The target was a tetratricopeptide repeat protein from Bacilli, possibly a single domain of a larger protein. Its site lay mainly along helices and the loops beside them, and the binder was an antibody Fv, numbered here sequentially along each chain. Nothing was made or assayed: the structures and the effects on binding were all computed.

Target sequence: MFKGLFKKRNSHVPKKEENQTPETKPARDPEELKQELHHLQQQLRQAEDGDKITILNNLGQIYQELGDADQAIQYFEKSLAEKEQFGSAYNGLLFLYDRKRQEAARAKNDDEIQKWVSKMDRLVDMSKRVMRSSLS

Starting design: VH: QVQLKESGPDLVQPSQTLSLTCTVSGFSLTDYSIHWVRQPPGKGLEWVGTLMYFGLPFYNSALKSRLSISRDTSKNQVFLKLSSLETEDTAMYYCTRVDQRPNGSWLDDYWGQGTSVTVSS VL: DIQMTQTTSSLSASLGDRVTFSCRASQDIQNYLNWYQQKPDGTVKLLIFYASNLYSGVPSRFSGSGSGTDYSLTIANLEQEDFATYFCQQYFIPLATFGSGTKLEIK

This is the structural model for those sequences.
């Protein structure tokens, strides 16, 4: 029976460029994202403490889809400052911090590399705290 | 070419320690996390543990007291040690590469062929 | 820990049929959910990631849906190669757990 998976033949493509274009679906329409962004920002100004984390996570996600890594990081960091937990903020920061470290490394910017390594270390420390509390 | 290959003993005795090695090629262990996944005969896939690309292991809570996952990045190897073996540890053991995507997704995009381990007297 | 439940252990279907597999999480996993196919020879392949995104090279007859705690995989127009076992997996937390699997058998 012929395969269910067609690719992985191109050994010359670097890791991040080997993901095949169709699987990385296009982001949502940028105008729809910007409209949703404005809506969420309004909701955040009105939010009570209990709803705030969800709105912050959604803002981080929208900024990430728009390609604004700096804003995405800020909102995900605000989310984890409200509550240390696994989820979309943790997963988003794992990806974004590593991308920033890689960009700094390609630019040979040692100060930026250390900045993102330090943020990664703090995220790792948070992971250990969350794992410890959930297992106790 | 991305490849993962599991190796280790195929028959071990109860109370012994299982030692498996996942040897990888075509990528760096500092760029991708690794899952260990097992499948007992006739049963489903069970996540055993993860070694994150930054070196922190996460373990299945049912196995945590007996489980150790580590790596040697210079040898492109990830290690699984499972102590105090029981017959219920009989399974096919896989290692997988975990890719992180921009939307925060984690994908087991490449799987090893698996290695069969039988725990029996 | 997040438990992933696939209550149906097997399904029977014919070529050309449409089938749906169900997966339930013990808590909201915010679409951090993958689907995998395991062939009888033990080969495992990724089908769907982030609940609904089709992985590269997977036929368009596969689709994923759902949110929160309830997720589904659908195969339209079953082909011979689709008779396999299907697993869901959460990755909302680093303890990436799988469902027990649903075997699709030819009727």
């Amino acid at each position: 029976m012929f395969k269910g998976l067609f690719k992985k033949r191109n050994s010359h493509v670097p890791k991040k460029e080997e993901n095949q274009t169709p699987e990385t679906k296009p982001a949502r329409d940028p105008e729809e994202l910007k409209q949703e962004l404005h809506h969420l920002q309004q909701q955040l100004r009105q939010a009570e403490d209990g709803d705030k984390i969800t709105i912050l996570n959604n803002l981080g996600q929208i900024y990430q889809e728009l390609g604004d890594a700096d804003q995405a990081i800020q909102y995900f960091e605000k989310s984890l400052a409200e509550k240390e937990q696994f989820g979309s903020a943790y997963n988003g920061l794992l990806f974004l911090y590593d991308r920033k470290r890689q960009e700094a490394a390609r630019a040979k910017n040692d100060d930026e590399i250390q900045k993102w390594v330090s943020k990664m270390d703090r995220l790792v420390d948070m992971s250990k705290r969350v794992m410890r509390s959930s297992l106790s | 070419q991305v490849q993962l290959k599991e190796s280790g003993p195929d028959l071990v005795q109860p109370s012994q320690t299982l030692s498996l090695t996942c040897t990888v090629s075509g990528f760096s262990l500092t760029d991708y996390s690794i899952h260990w996944v097992r499948q007992p005969p006739g049963k489903g896939l069970e996540w055993v543990g993860t070694l994150m690309y930054f070196g922190l292991p996460f373990y299945n809570s049912a196995l945590k007291s007996r489980l150790s996952i580590s790596r040697d990045t210079s040898k492109n190897q990830v290690f699984l040690k499972l102590s105090s073996l029981e017959t219920e540890d009989t399974a096919m053991y896989y290692c997988t590469r975990v890719d992180q995507r921009p939307n925060g997704s984690w994908l087991d995009d490449y799987w090893g062929q698996g290695t069969s381990v039988t725990v029996s007297s | 820990d997040i438990q992933m439940t696939q209550t149906t252990s097997s399904l029977s279907a014919s070529l050309g049929d449409r089938v749906t597999f169900s997966c339930r999480a013990s808590q909201d996993i915010q679409n951090y959910l993958n689907w995998y196919q395991q062939k009888p020879d033990g080969t495992v392949k990724l089908l769907i990631f982030y609940a609904s995104n089709l992985y590269s090279g997977v036929p368009s007859r596969f689709s994923g849906s759902g949110s929160g705690t309830d997720y589904s995989l659908t195969i339209a127009n079953l082909e011979q190669e689709d008779f396999a076992t299907y697993f869901c997996q959460q990755y909302f937390i680093p303890l990436a757990t799988f469902g027990s699997g649903t075997k699709l058998e030819i009727k």

At the outset, heavy-chain Y53, F54, L56 and F58 of CDR-H2 covered the target's L94, D98, M120, V124, K128 and M131. CDR-H3 reached Q64, L94 and F95, while the light chain met E23, F86, G87, S88, N91 and M131. Each step was compared with the parent sequence, the best design up to that point. Below, binder residues carry a chain label or belong to the substitution under discussion, and their partners are target residues.

The first step combined heavy-chain P102E in CDR-H3 with light-chain P94L in CDR-L3. The heavy-chain proline had rested on F95 and hydrogen-bonded to Q64 through its backbone, and the light-chain proline had rested on F86. The pair was predicted to weaken binding greatly, and the antibody could not be placed reliably. Both prolines may have held their loops against aromatic partners, but the effects could not be separated.

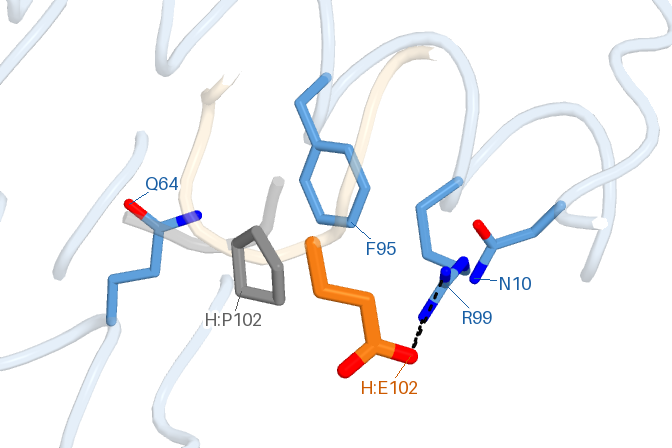
Heavy-chain P102E near Q64 and F95, with the old side chain gray, the new one orange and target residues blue, as in all close-ups. The close-ups each come from a single predicted structure, whose polar contacts are dashed; a bond that most other predictions lack is treated as absent in the text.

Heavy-chain Y32E replaced a CDR-H1 tyrosine that had no persistent partner on the target. Predicted binding weakened sharply, and no dependable complex emerged. The contacts did not explain this, though the ring may have supported the neighboring loops.

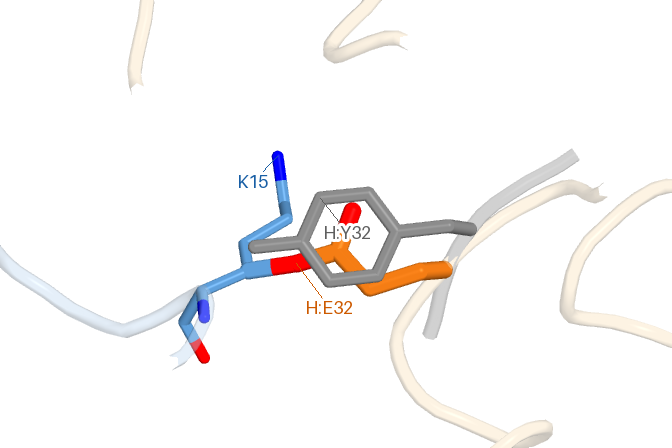
Heavy-chain Y32E with target K15.

Heavy-chain G104D altered a CDR-H3 glycine that grazed N91. It was predicted to weaken binding severely and left the binding mode uncertain. The loop may have needed glycine's backbone freedom, or lacked room for a charged side chain.

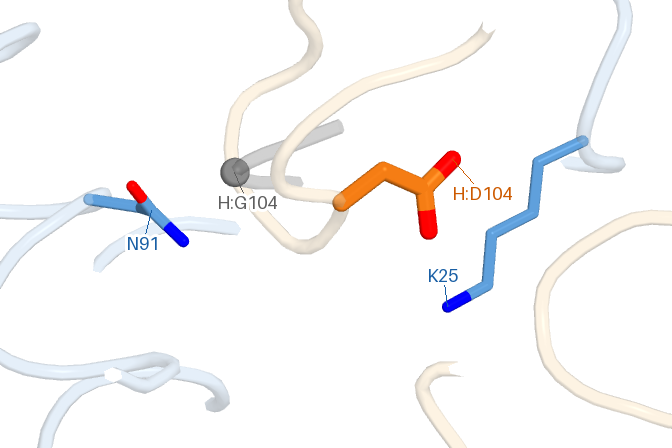
Heavy-chain G104D with target K25 and N91.

Light-chain Y32F removed the hydroxyl from a CDR-L1 ring lying against S88 and N91. This was predicted to strengthen binding, and the variant became the parent sequence. The phenylalanine stayed on S88 as the antibody shifted, bringing heavy-chain F54 onto F6, heavy-chain L56 onto F2 and the heavy-chain G104 backbone into a hydrogen bond with N91. Heavy-chain Y53 lost its bond to the L94 backbone. The hydroxyl had made no evident hydrogen bond to the target, so removing it perhaps spared the cost of burying a polar group.

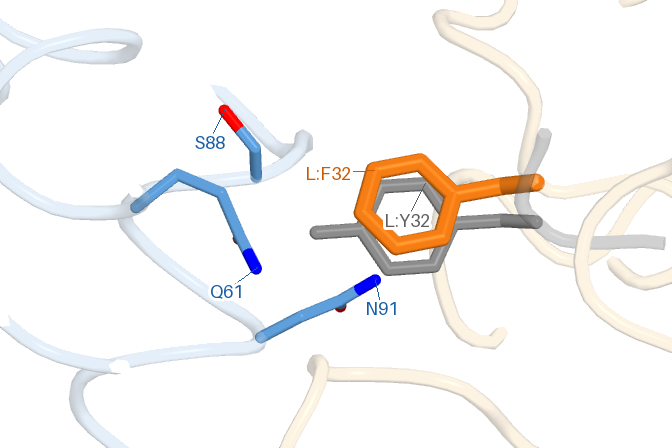
Light-chain Y32F with target Q61, S88 and N91.

In CDR-L2, light-chain S56G removed a side chain that only brushed E23. A large weakening of binding was predicted. The glycine skimmed T21 and E23, the antibody moved, and heavy-chain L56 left F2. Added loop flexibility was a possible cause, since the local contacts explained little.

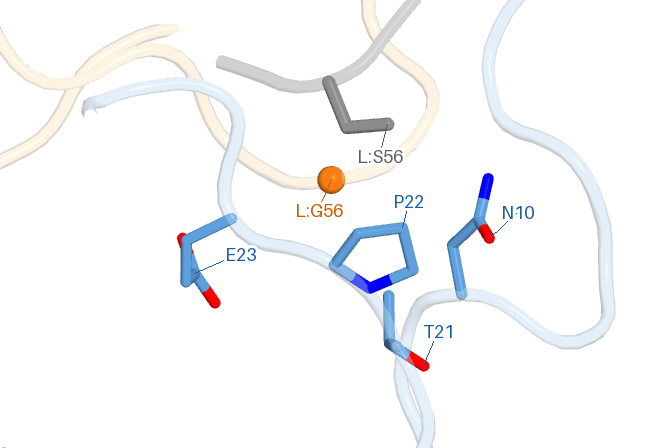
Light-chain S56G with target T21, P22 and E23.

Heavy-chain W106F reduced a CDR-H3 ring that by then lay against Y90. The substitution was predicted to strengthen binding and was carried forward. The phenylalanine settled on N91 and L94. Heavy-chain Q100 gained a hydrogen bond to the N91 backbone and light-chain F32 regained N91, while heavy-chain G104 lost its bond to that residue. The smaller ring apparently let the loops fit better around this helix.

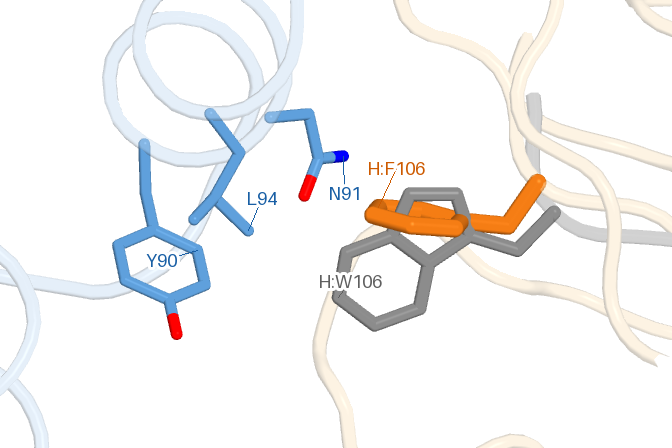
Heavy-chain W106F with target Y90, N91 and L94.

Heavy-chain F106L then exchanged that ring, seated on N91 and L94, for a branched aliphatic group. Binding was predicted to weaken greatly. The leucine scarcely reached N91, and the displaced heavy chain lost the hydrogen bond from D31 to H12, the contact of Y53 with M120 and the salt bridge from D99 to K16. The position seemed to need a flat ring, with phenylalanine fitting better than tryptophan.

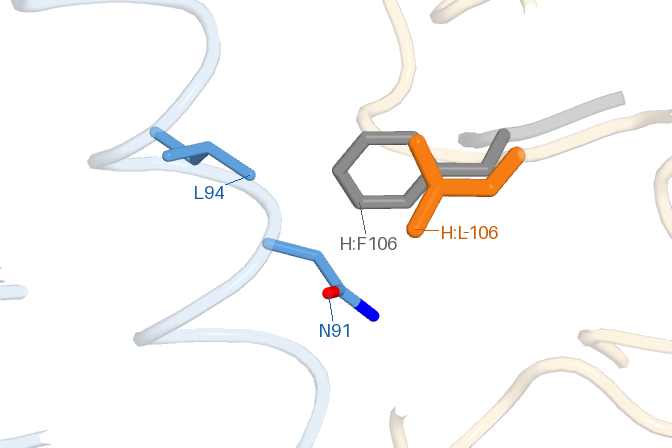
Heavy-chain F106L with target N91 and L94.

The next step paired heavy-chain G104E with light-chain F32L. The glycine had lightly met Q64, N91 and F95, and the phenylalanine had covered S88 and N91. Together they were predicted to weaken binding drastically, with no trustworthy placement. The result echoed the earlier acidic substitution of this glycine, although loss of the light-chain ring may also have contributed.

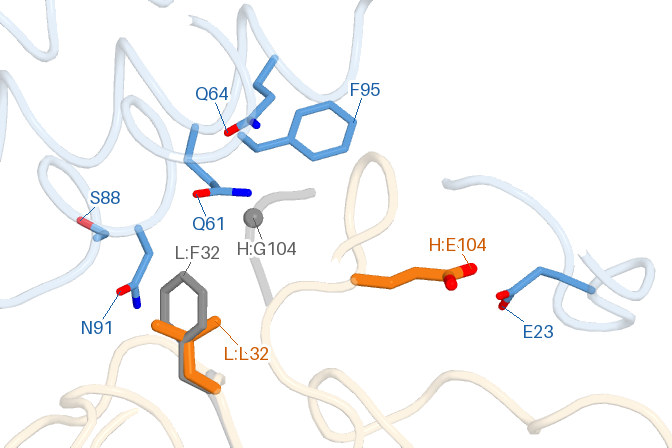
Heavy-chain G104E and light-chain F32L, overlaid on the earlier design's pose, with target Q64, S88, N91 and F95.

Heavy-chain Y53W and R101Y were introduced together, replacing a CDR-H2 tyrosine on M120 and a CDR-H3 arginine that formed a salt bridge with E23. The pair was predicted to strengthen binding and gave the new parent sequence. The tryptophan spanned D98 and M120, while the new tyrosine lay on P22 and T24 and hydrogen-bonded to the backbone and side chain of T24. Light-chain N53 gained A27, and heavy-chain D99 lost its salt bridge with K16. Broader ring contacts and hydrogen bonds plausibly outweighed exposed ion pairs, but neither substitution could be credited alone.

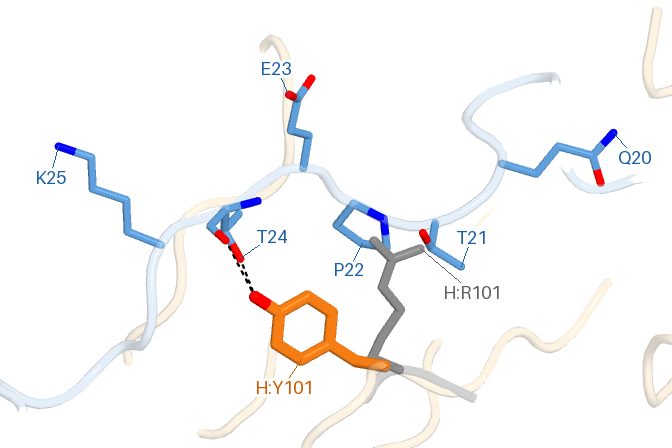
Heavy-chain R101Y with target P22, E23 and T24.

Heavy-chain D99V was combined with light-chain F92Y. The CDR-H3 aspartate had grazed Q20 and P22, and the CDR-L3 phenylalanine had covered G87 and S88, with a backbone hydrogen bond to N91. Predicted binding was essentially unchanged, and the parent sequence stayed. The valine had no lasting partner, the tyrosine reproduced the old contacts, and heavy-chain W53 traded M120 for L94. The added hydroxyl seemed to contribute little.

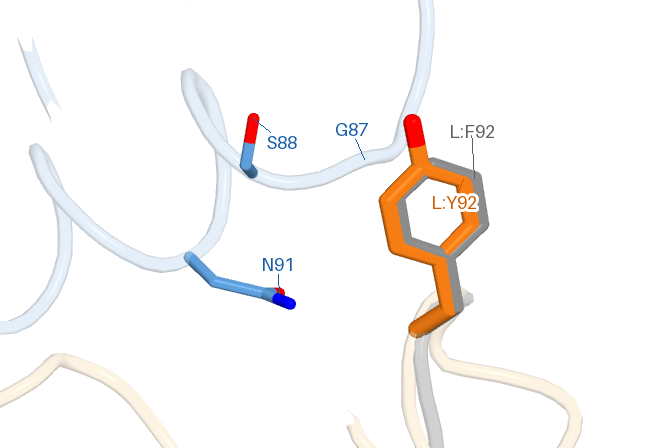
Light-chain F92Y with target G87, S88 and N91.

Heavy-chain L56Y enlarged a CDR-H2 side chain resting on K128 and M131. It was predicted to weaken binding. The tyrosine kept only K128, and the antibody shifted. Light-chain L95 reached M131 and light-chain N53 moved from A27 to T24 and K25, but heavy-chain D31 left P14 and light-chain Y50 lost its hydrogen bond to E65. Leucine probably fitted between methionine and the aliphatic stem of lysine better than a rigid ring could.

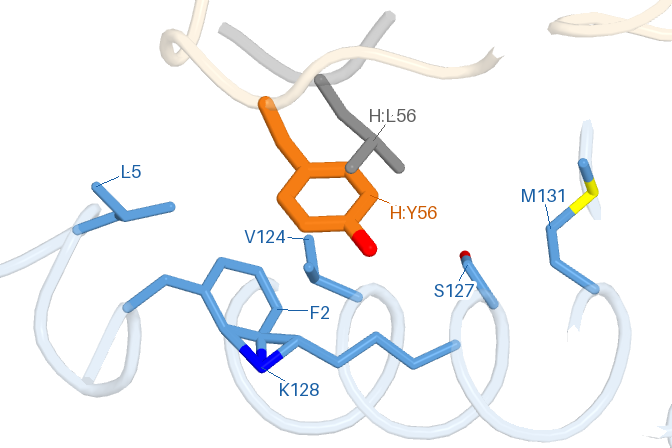
Heavy-chain L56Y with target V124, K128 and M131.

Heavy-chain D99V was next tried alone, again removing the slight contact with Q20 and P22. It left predicted binding about the same and was not retained. The valine found no consistent partner, suggesting that the charge mattered little in this parent sequence.

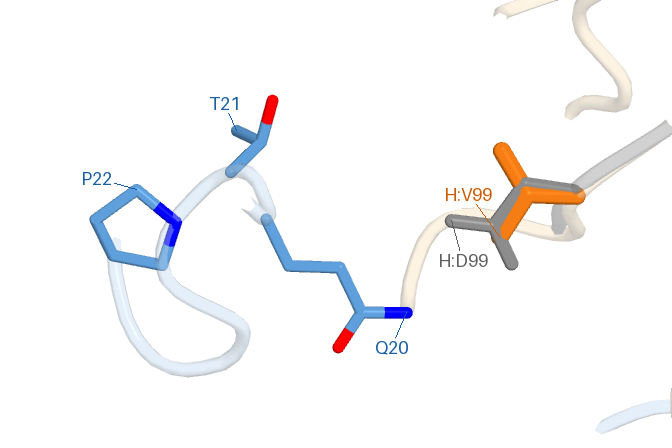
Heavy-chain D99V with target Q20, T21 and P22.

Heavy-chain Q100L replaced a CDR-H3 glutamine that lay on F95 and hydrogen-bonded to the backbones of N91 and F95. Weaker binding was predicted. The leucine met L94 and F95 in a shifted complex, where heavy-chain W53 moved from M120 to L94 and the contacts with P14 and E65 were lost. Extra hydrophobic contact apparently could not repay the amide's hydrogen bonds.

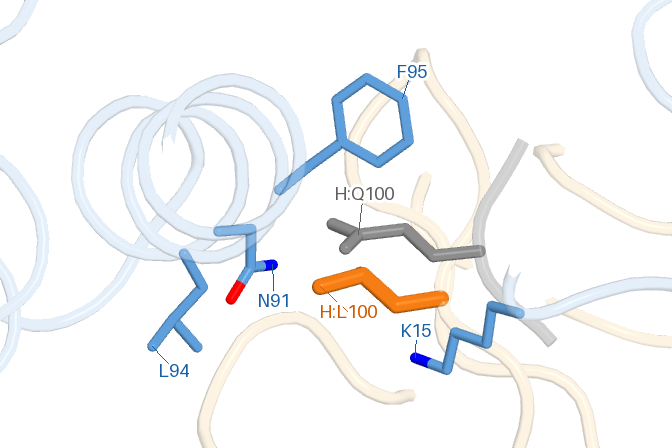
Heavy-chain Q100L with target N91, L94 and F95.

Light-chain Y91S shortened a CDR-L3 residue in marginal contact with N91. No appreciable change in binding was predicted, so the tyrosine remained. The serine hydrogen-bonded to N91 through its backbone, and the ring seemed to have offered the target little.

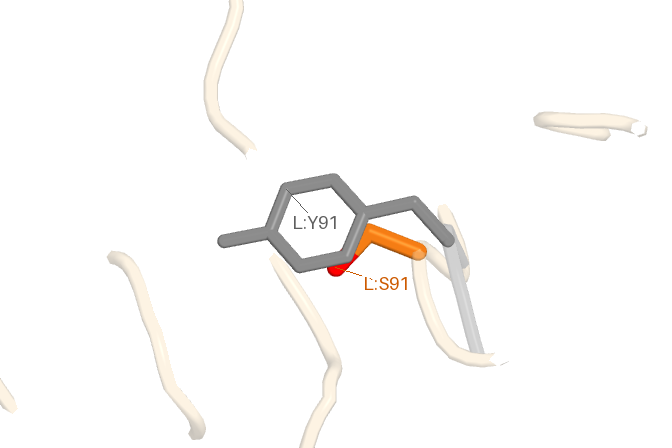
Light-chain Y91S, with no target residue near enough to be drawn.

Light-chain N53T changed a CDR-L2 asparagine lying against A27. The predicted effect on binding was negligible, and the parent sequence was kept. Threonine only brushed A27, suggesting that this peripheral contact carried little weight.

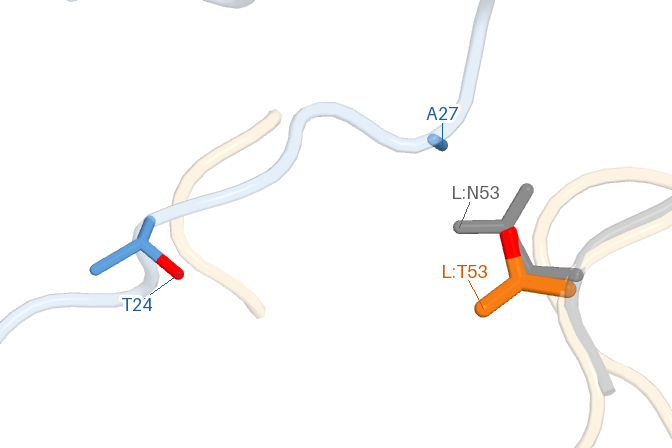
Light-chain N53T with target T24 and A27.

Light-chain L95I altered a CDR-L3 leucine that by then had no stable target contact. The substitution was predicted to weaken binding greatly. Isoleucine reached M131, and as the antibody moved, heavy-chain Y32 and D99 engaged K16 and heavy-chain Q100 met L94. However, the hydrogen bonds from heavy-chain N103 to Q61 and light-chain Y50 to E65 disappeared, as did the contact with A27. Branching nearer the backbone may have distorted the loop or its fit against the heavy chain.

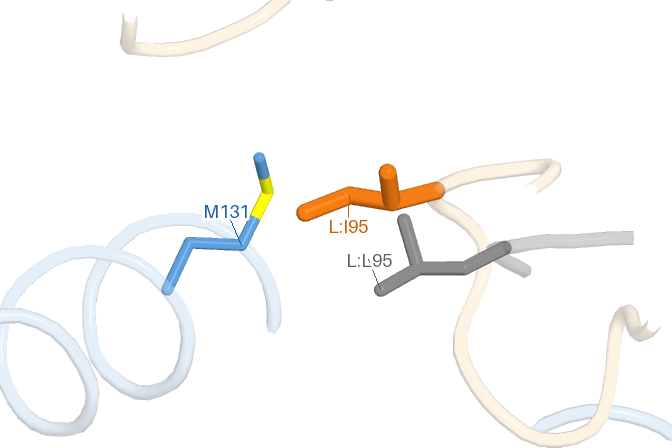
Light-chain L95I with target M131.

Heavy-chain M52L replaced a CDR-H2 methionine that skimmed L94. Here the prediction was a pronounced weakening of binding. The leucine grazed Y90, and the heavy chain slid, with W53 moving from M120 to L94, F54 reaching M120 and L56 leaving M131 for V124. Heavy-chain Q100 also lost its bond to the F95 backbone. The flexible, unbranched methionine may have helped keep CDR-H2 in register.

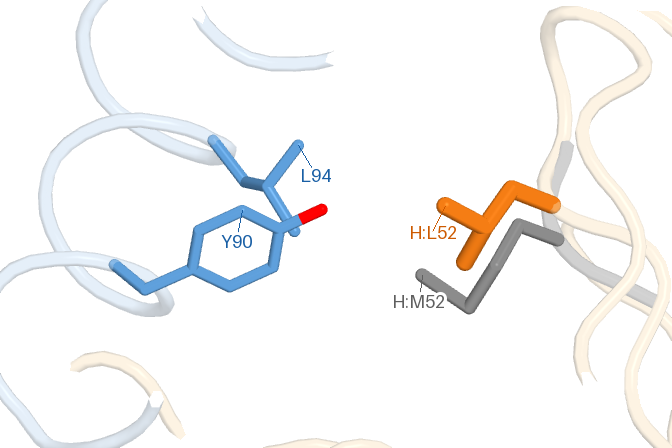
Heavy-chain M52L with target Y90 and L94.

The best design therefore carried light-chain Y32F and heavy-chain Y53W, R101Y and W106F. Its interface was modelled with confidence, and it was predicted to bind much more strongly than the starting design.

Final design: VH: QVQLKESGPDLVQPSQTLSLTCTVSGFSLTDYSIHWVRQPPGKGLEWVGTLMWFGLPFYNSALKSRLSISRDTSKNQVFLKLSSLETEDTAMYYCTRVDQYPNGSFLDDYWGQGTSVTVSS VL: DIQMTQTTSSLSASLGDRVTFSCRASQDIQNFLNWYQQKPDGTVKLLIFYASNLYSGVPSRFSGSGSGTDYSLTIANLEQEDFATYFCQQYFIPLATFGSGTKLEIK

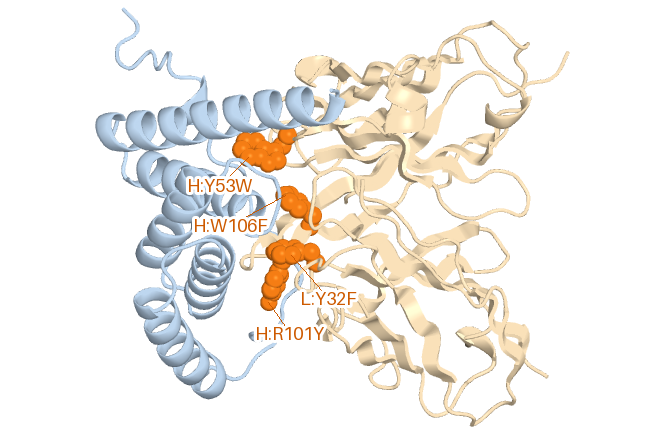
The final complex, with the target pale blue, the binder pale orange and side chains that differ from the start shown as orange spheres.

The predictions favored a binder that surrounded N91, L94 and F95 with well-fitted side chains: phenylalanine at heavy-chain 106 and light-chain 32, and a hydrogen-bonding glutamine at heavy-chain 100. Over L94, M120, V124, K128 and M131, they favored a hydrophobic CDR-H2, with rings at 53, 54 and 58 and leucine at 56. Heavy-chain W53 was supported only together with heavy-chain Y101, which held the P22 to T24 loop. Hydrogen bonds to Q61 and E65 and light-chain contacts with F86 completed the modelled interface, while heavy-chain 99 and light-chain 53, 91 and 92 tolerated the replacements tried.

The predictions disfavored acidic residues at heavy-chain 32 and 104, leucine at heavy-chain 100 and 106, tyrosine at heavy-chain 56, and the joint replacement of heavy-chain P102 and light-chain P94. They also favored keeping heavy-chain M52 and light-chain S56 and L95, which had little direct contact with the target but where even modest substitutions moved the whole antibody.